# Swapping side chains on a minibinder

Our target was a bacterial stress-response A/B barrel domain-containing protein.

Target sequence: MIRHCVFIRFKPTISPAYKAELFNEIDSLKDRLPGMAAVHIGTNVSPEEGMDKGFGDGFIVDFEDSFSRDAYLADPEHRETGARLVAAAEGGIAGILVYDLETDD

Starting binder: SALSEEESLAEIREVLRRRLPALAARDAARRERIARELYAGFRALLEGAKERSGREPTEDQYRRFAQRYAELRLEKDPEYRRLLAEQ

Structure prediction before any mutation:
């Protein structure tokens, strides 16, 4: 399984409603793209304040394998939402942290 | 190792046989037409994924991707959901 972790430092002008809109667009892709096993959306609730480097919002997509992850990355609707996420992030791509974990399940 | 068109269609036909048993028994021509429609959409996603990864998926990844694609289309597309309800 691939856990595709995306954490975002949004610009201060970005409304909670717009964040939810963008994340719901990512979630909806599981209805069309094979191998998206789960989408987890949330904010940082760690009691270890100051360790998130300002990346307070994000999502995790669980993919069955690397090919499913690559199909998602190549998808035009994902690319469009991804461009809007970059535009909403503080400093563009500097405000987006992406980390893919490979796990046994 | 990549699946051929016929191998991909075989995976899709198996999903149709399992999920749409009444159609499979009564209307082979319609089942085949649906399999070809699903294959066309599957192929488009497959080409995009191959371009992104720069490599061929394994045979197991191919089979799983084809199966998941066909099941998603049957569950989410209004036309195919209606057929599921009629089974």
């Amino acid at each position: 399984m691939i856990r595709h972790c995306v954490f975002i430092r949004f610009k201060p002008t970005i409304s909670p409603a717009y964040k939810a809109e963008l994340f719901n667009e990512i979630d909806s892709l599981k209805d069309r793209l094979p191998g998206m096993a789960a989408v987890h959306i949330g904010t940082n609730v760690s009691p270890e304040e100051g360790m998130d480097k300002g990346f307070g919002d994000g999502f995790i997509v669980d993919f069955e394998d690397s090919f499913s992850r690559d199909a998602y990355l190549a998808d035009p609707e994902h690319r469009e939402t991804g461009a809007r996420l970059v535009a909403a992030a503080e400093g563009g791509i500097a405000g987006i942290l992406v980390y893919d974990l490979e796990t046994d399940d | 190792s990549a699946l051929s068109e016929e191998e991909s269609l075989a995976e899709i036909r198996e999903v149709l046989r399992r999920r749409l048993p009444a159609l499979a028994a009564r209307d082979a021509a319609r089942r085949e037409r649906i399999a070809r429609e699903l294959y066309a959409g599957f192929r488009a996603l497959l080409e995009g994924a191959k371009e992104r990864s720069g490599r061929e998926p394994t045979e197991d990844q191919y089979r799983r991707f084809a199966q998941r694609y066909a099941e998603l289309r049957l569950e989410k597309d209004p036309e195919y959901r209606r057929l599921l309800a009629e089974q």

Every structure and binding outcome here was predicted by computer, and none was measured.

## 1. S53N

We began in the binder's third helix with S53N, where Ser53 rested against the target's Asp70. Incorporating it was predicted to leave affinity about the same. Asparagine kept that contact, so either small polar residue seemed acceptable. The starting binder remained our reference, the best design so far.

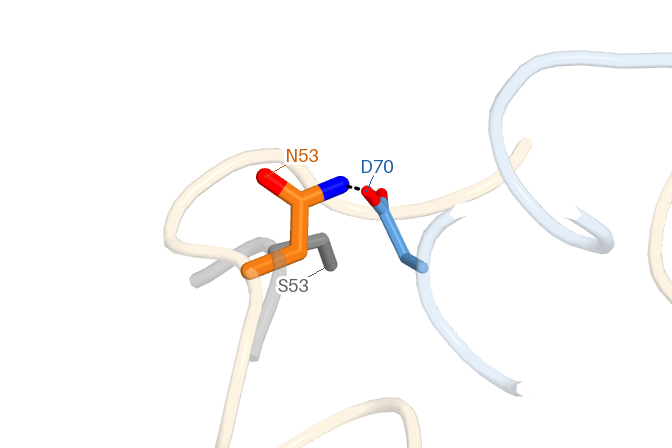
S53N beside target Asp70, with the old side chain gray, the new one orange and the target blue. In every panel, a dashed line is a polar contact in that particular model; the text counts only contacts that most of the models share.

## 2. A49M and E75A

Next came A49M with E75A. Binder Ala49 sat against target Phe67 and Ala71, while Glu75 had no steady partner. With these swaps, predicted affinity fell sharply. No reliable bound arrangement emerged. Methionine may have been too large for alanine's space, although the swaps were not tested separately.

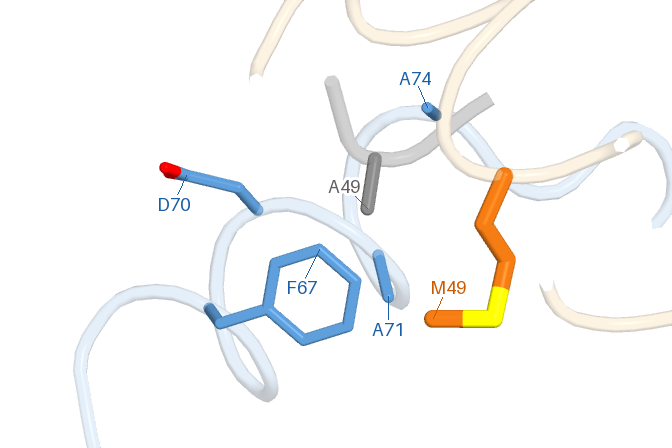
A49M with target Phe67, Asp70, Ala71 and Ala74.

## 3. F65V and Y69R

In the binder's fourth helix, F65V and Y69R replaced aromatic residues that both touched target Pro34, with Phe65 also reaching Phe67 and Ala71. According to the prediction, this candidate bound worse than the reference. Its placement was uncertain, but broad rings plausibly covered this nonpolar patch better than a short valine and a charged arginine.

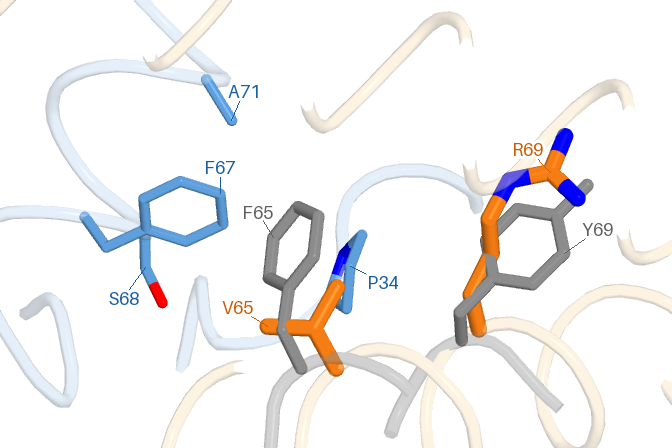
F65V and Y69R with target Pro34, Phe67, Ser68 and Ala71.

## 4. K50R and R68N

K50R changed a third-helix lysine lying against target Phe67. R68N changed a fourth-helix arginine that touched target Pro34 and formed a salt bridge with Glu64. With both, the modelled binder held the target about as firmly.

Arg50 still met Phe67, and Asn68 hydrogen-bonded to Glu64. Binder Arg64 lost its salt bridge to target Asp65, while binder Arg73 gained a hydrogen bond to the target's Asp31 backbone. Perhaps gains and losses balanced.

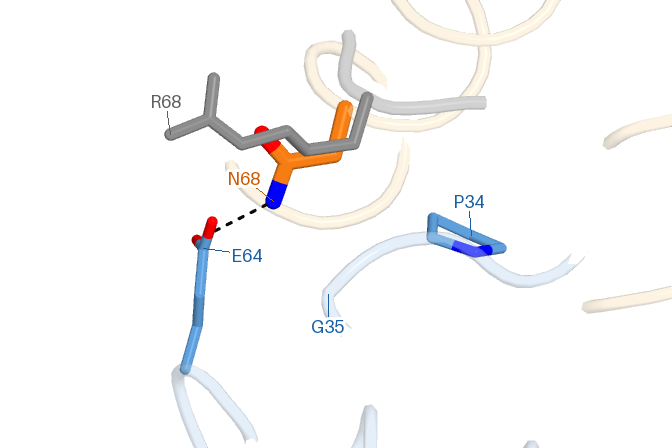
R68N with target Pro34, Gly35 and Glu64.

## 5. Q61H

Gln61, in the binder's fourth helix, leaned on target Asp65 and Phe67. With Q61H in place, the target was predicted to be engaged less well than by the reference. There was no dependable structure to inspect, but a rigid ring may have fitted less easily than flexible glutamine.

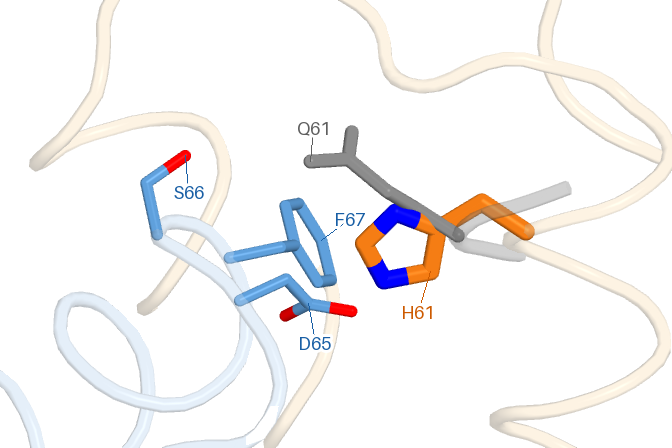
Q61H with target Asp65, Ser66 and Phe67.

## 6. A40E

A40E put a charge on the binder's third helix, where Ala40 had no lasting target contact. Judged against the reference, it conferred essentially no change in predicted binding. Glutamate found no partner either, consistent with a position outside the interface.

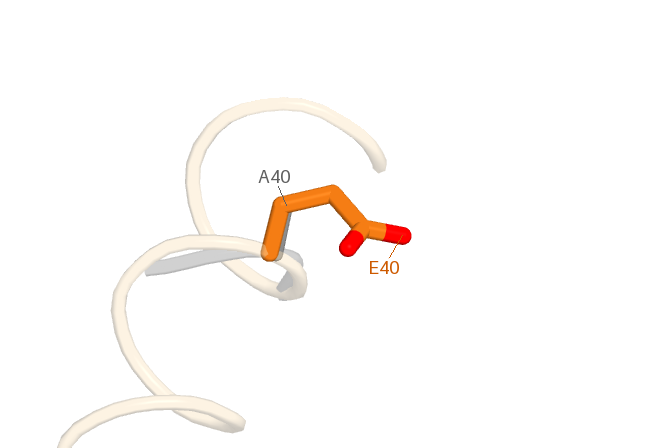
A40E, with no target residue near enough to draw.

## 7. L72N

Leu72, in the binder's fourth helix, lay along target Asp31, Arg32 and Leu33. Incorporating L72N was predicted to reduce affinity greatly. The binder could no longer be placed with confidence, suggesting that a polar amide could not replace leucine's hydrophobic packing.

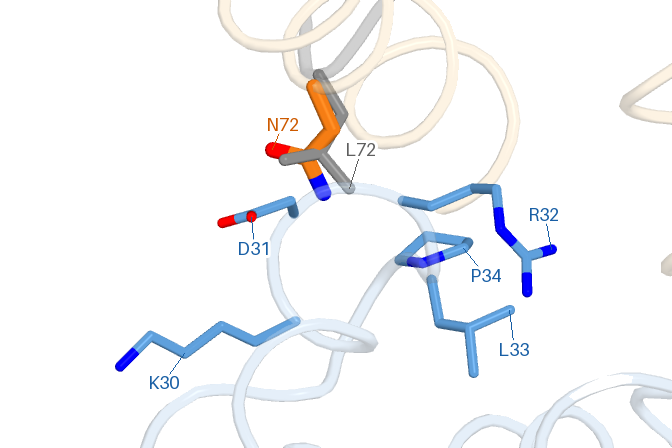
L72N with target Lys30 through Pro34.

## 8. K50I and R52Q

Back on the third helix, K50I and R52Q came together. Binder Lys50 had touched target Phe67, and Arg52 had touched target Asp70 and Leu73. With this pair, computed affinity rose substantially, and the candidate became the reference.

Ile50 stayed against Phe67, while Gln52 met target Ala74 and hydrogen-bonded to target Arg79. A neutral amide probably suited that positive neighbor better than another arginine did, and isoleucine offered the ring a nonpolar surface. Neither swap was tested alone.

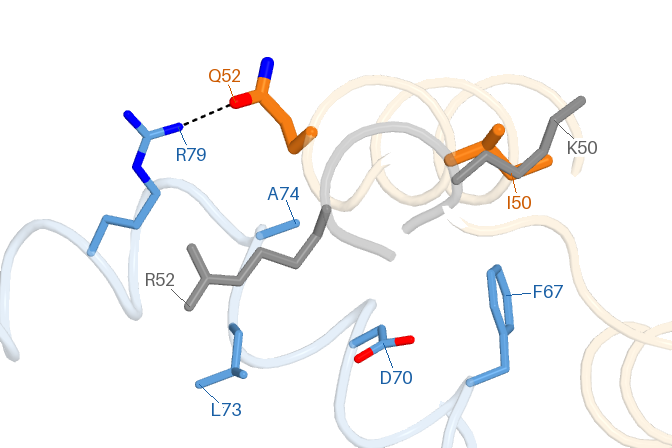
R52Q and K50I with target Phe67, Asp70, Leu73, Ala74 and Arg79.

## 9. Y62E

Y62E replaced a fourth-helix tyrosine that made no consistent target contact. According to the prediction, this candidate bound better than the reference, so the swap was carried forward. Glu62 had no steady partner either, and the contacts did not explain the gain.

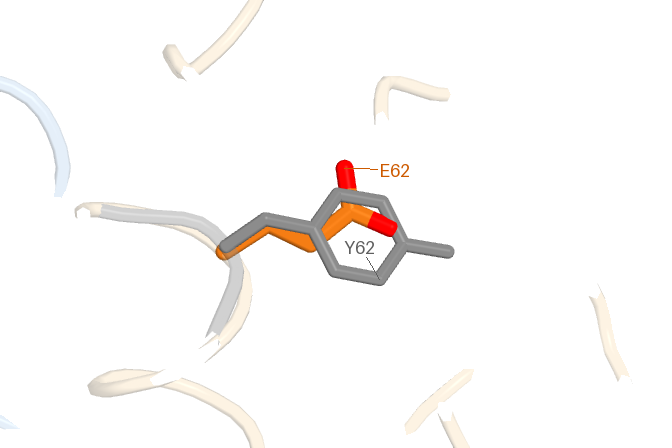
Y62E, with no target residue near enough to draw.

## 10. P57N

Pro57, in the loop joining the binder's third and fourth helices, rested on target Phe67. With P57N, the modelled binder held the target far less firmly.

Asn57 still reached Phe67, but binder Ile50 lost that ring, Gln61 left target Asp65, and Gln52 shifted from target Ala74 to Asp70 and Leu73. Proline's rigidity may have kept the flanking helices in position.

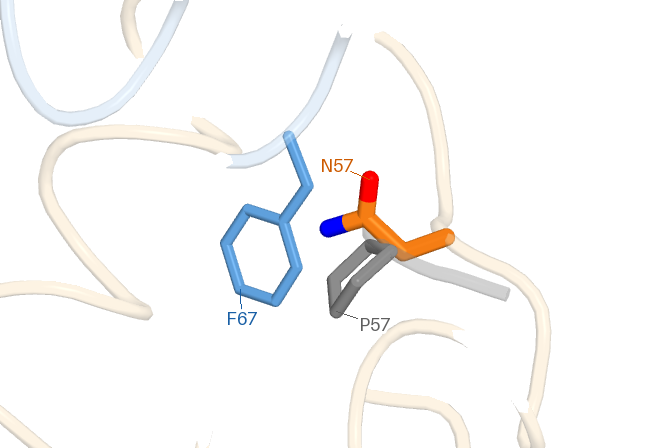
P57N beside target Phe67.

## 11. L46A

L46A shortened a third-helix leucine that also touched target Phe67. With it in place, the target was engaged better in the prediction, giving us a new reference.

Ala46 retained the contact, while binder Ala49 and Gln52 both gained target Asp70, and Gln52 also reached Leu73. The smaller side chain probably let the helix settle closer.

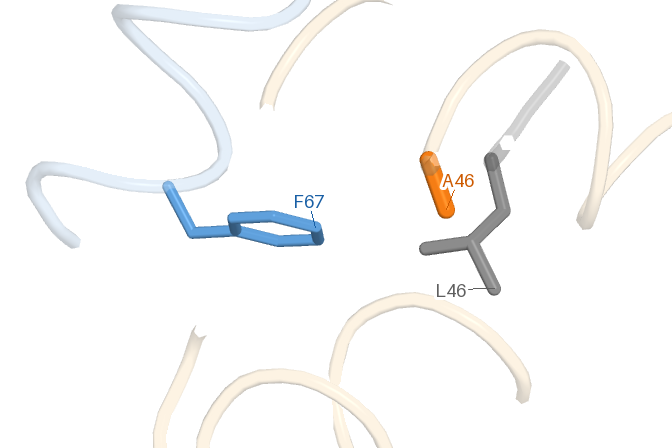
L46A beside target Phe67.

## 12. Q61W and R68M

Now came Q61W with R68M. Binder Gln61 hydrogen-bonded to target Ser66 and touched Phe67, while Arg68 met target Pro34 and paired with Glu64. Judged against the reference, the swaps conferred greatly diminished predicted binding.

Trp61 kept Phe67 and hydrogen-bonded to target Asp65, and Met68 kept only Pro34. Despite new contacts elsewhere, binder Ala46 and Ile50 lost Phe67, and Leu45 lost Pro34. Tryptophan's bulk may have displaced the third helix, though losing the arginine could also have mattered.

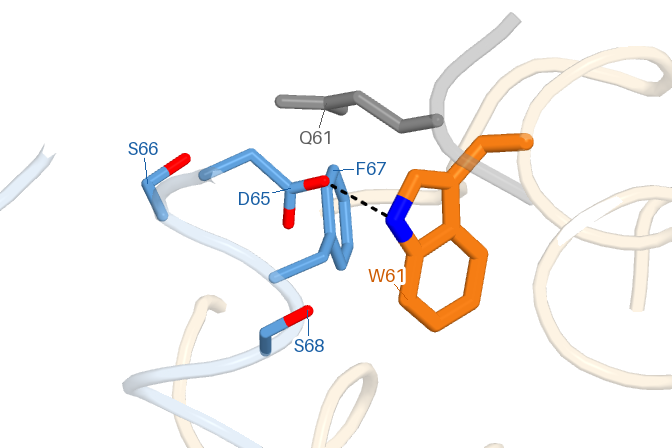
Q61W with target Asp65 through Ser68.

## 13. L72E

L72E returned us to the binder leucine lying along target Asp31, Arg32 and Leu33. Incorporating it was predicted to reduce affinity steeply. Glu72 only grazed the target, and new hydrogen bonds from binder Arg73 and Lys76 to the target's backbone did not compensate. Like asparagine earlier, glutamate pointed to a need for nonpolar packing here.

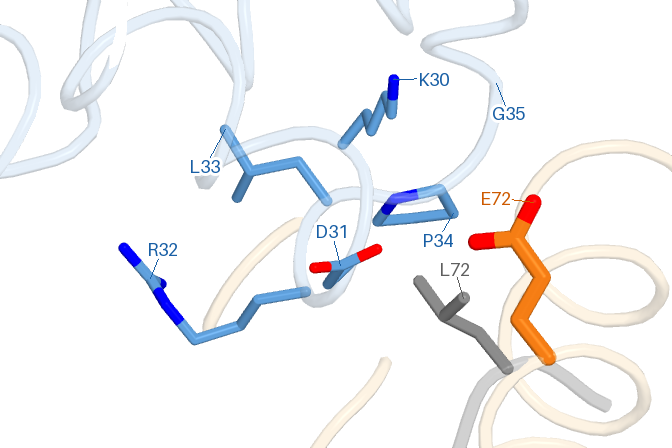
L72E with target Lys30 through Gly35.

## 14. Q61A and E62L

Q61A and E62L changed fourth-helix neighbors. Gln61 engaged target Ser66 and Phe67, while Glu62 merely brushed Phe67. With these swaps, predicted affinity fell.

Leu62 settled against Phe67, but Ala61 scarcely reached the target, and binder Phe65 lost target Ser68. Removing glutamine's hydrogen bond, giving up Glu62, or both could have been responsible.

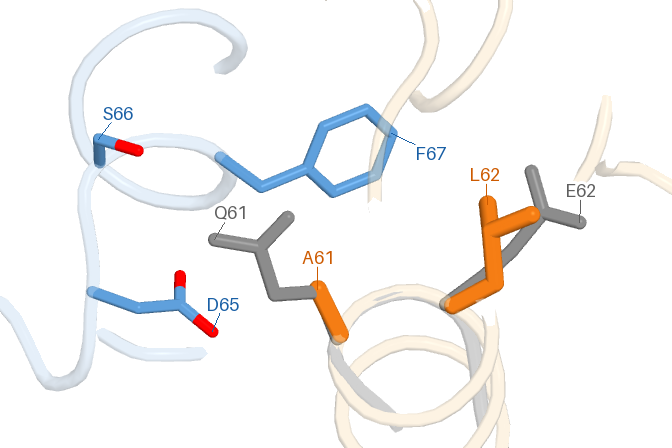
Q61A and E62L with target Asp65, Ser66 and Phe67.

## 15. P57M

P57M put a flexible, nonpolar residue in place of the binder's loop proline beside target Phe67. With it, the modelled binder held the target much less firmly.

Met57 preserved that contact, but binder Phe65 lost target Ser68, and target Pro34 traded binder Arg68 for Leu72. Polar and nonpolar replacements had now both fared badly, suggesting that proline's backbone shape was what mattered.

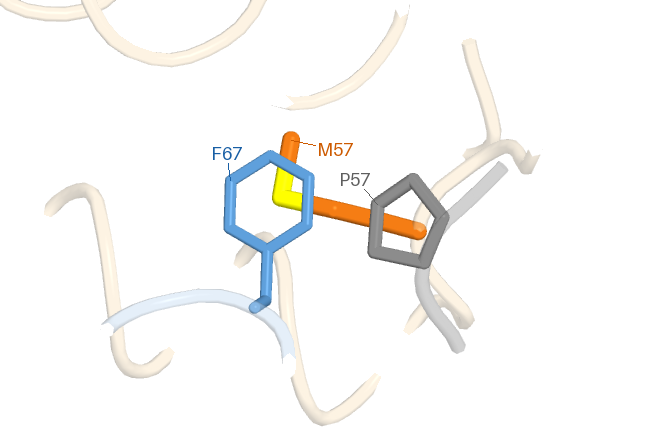
P57M beside target Phe67.

## 16. I50E

I50E introduced a charge where the third helix's Ile50 met target Phe67. With it in place, the target was predicted to be engaged about as well as by the reference, which kept isoleucine.

Glu50 still touched the ring, presumably through its methylene groups. This tolerance hinted that R52Q had contributed more to the earlier paired gain.

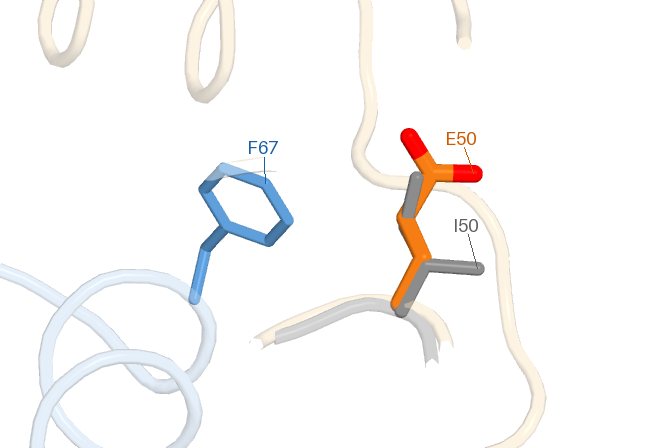
I50E beside target Phe67.

## 17. E14R

E14R reversed a charge on the binder's first helix, where Glu14 had no regular target contact. Judged against the reference, it conferred no appreciable change in computed binding. Arginine also lacked a partner, probably because it lay too far away.

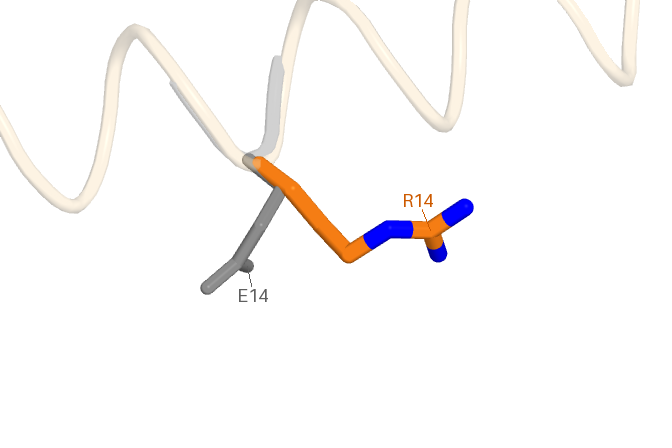
E14R, with no target residue near enough to draw.

## 18. G48R and A49K

G48R and A49K enlarged adjacent third-helix residues. Gly48 skimmed target Ala74, and Ala49 nestled against target Phe67, Asp70 and Ala71. Incorporating both was predicted to reduce affinity severely.

No trustworthy complex emerged. As with methionine at position 49, crowding seemed likely, although that position was never changed alone.

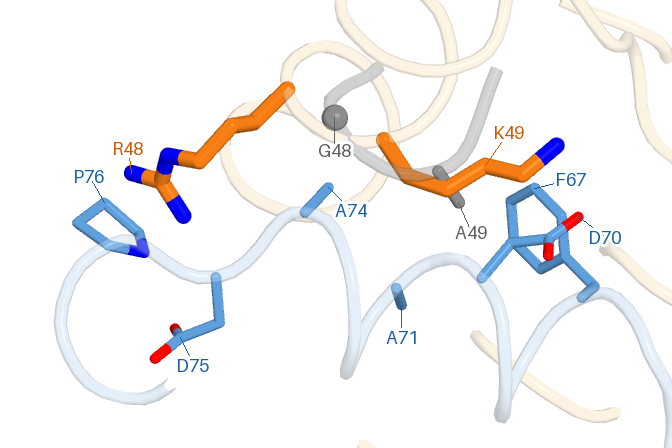
A49K and G48R with target residues including Phe67, Asp70, Ala71 and Ala74.

## What this target wanted

The best design was candidate 11, carrying L46A, K50I, R52Q and Y62E. It was predicted to bind far better than the start, with a confidently modelled interface.

Final binder: SALSEEESLAEIREVLRRRLPALAARDAARRERIARELYAGFRALAEGAIEQSGREPTEDQERRFAQRYAELRLEKDPEYRRLLAEQ

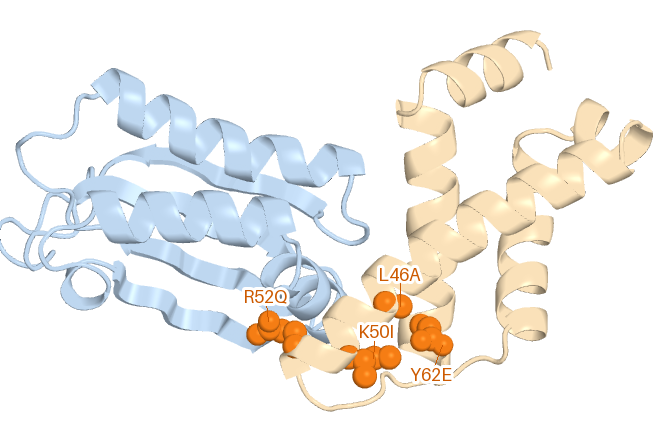
The final complex, with the target pale blue, the binder pale orange and the changed side chains as orange spheres.

So what did the predictions favor? First, they favored nonpolar cover for the target's Phe67 and its Leu33 and Pro34 loop. On the binder, that meant Leu45, aromatic rings at 65 and 69, leucine at 72, proline at 57, and small alanines at 46 and 49.

Second, they favored polar partners around that core. Binder Gln52 and Gln61 hydrogen-bonded to target Arg79 and Ser66, respectively. Binder Arg64, Arg68 and Lys76 paired with target Asp65, Glu64 and Asp31, though the arginine salt bridges appeared replaceable. Glutamate was preferred to tyrosine at binder position 62 for unclear reasons, while 14, 40, 50 and 53 tolerated the swaps tried.

Finally, the predictions argued against bulk around binder positions 48 and 49, rings at 61, polar residues at 72, and replacing the loop proline.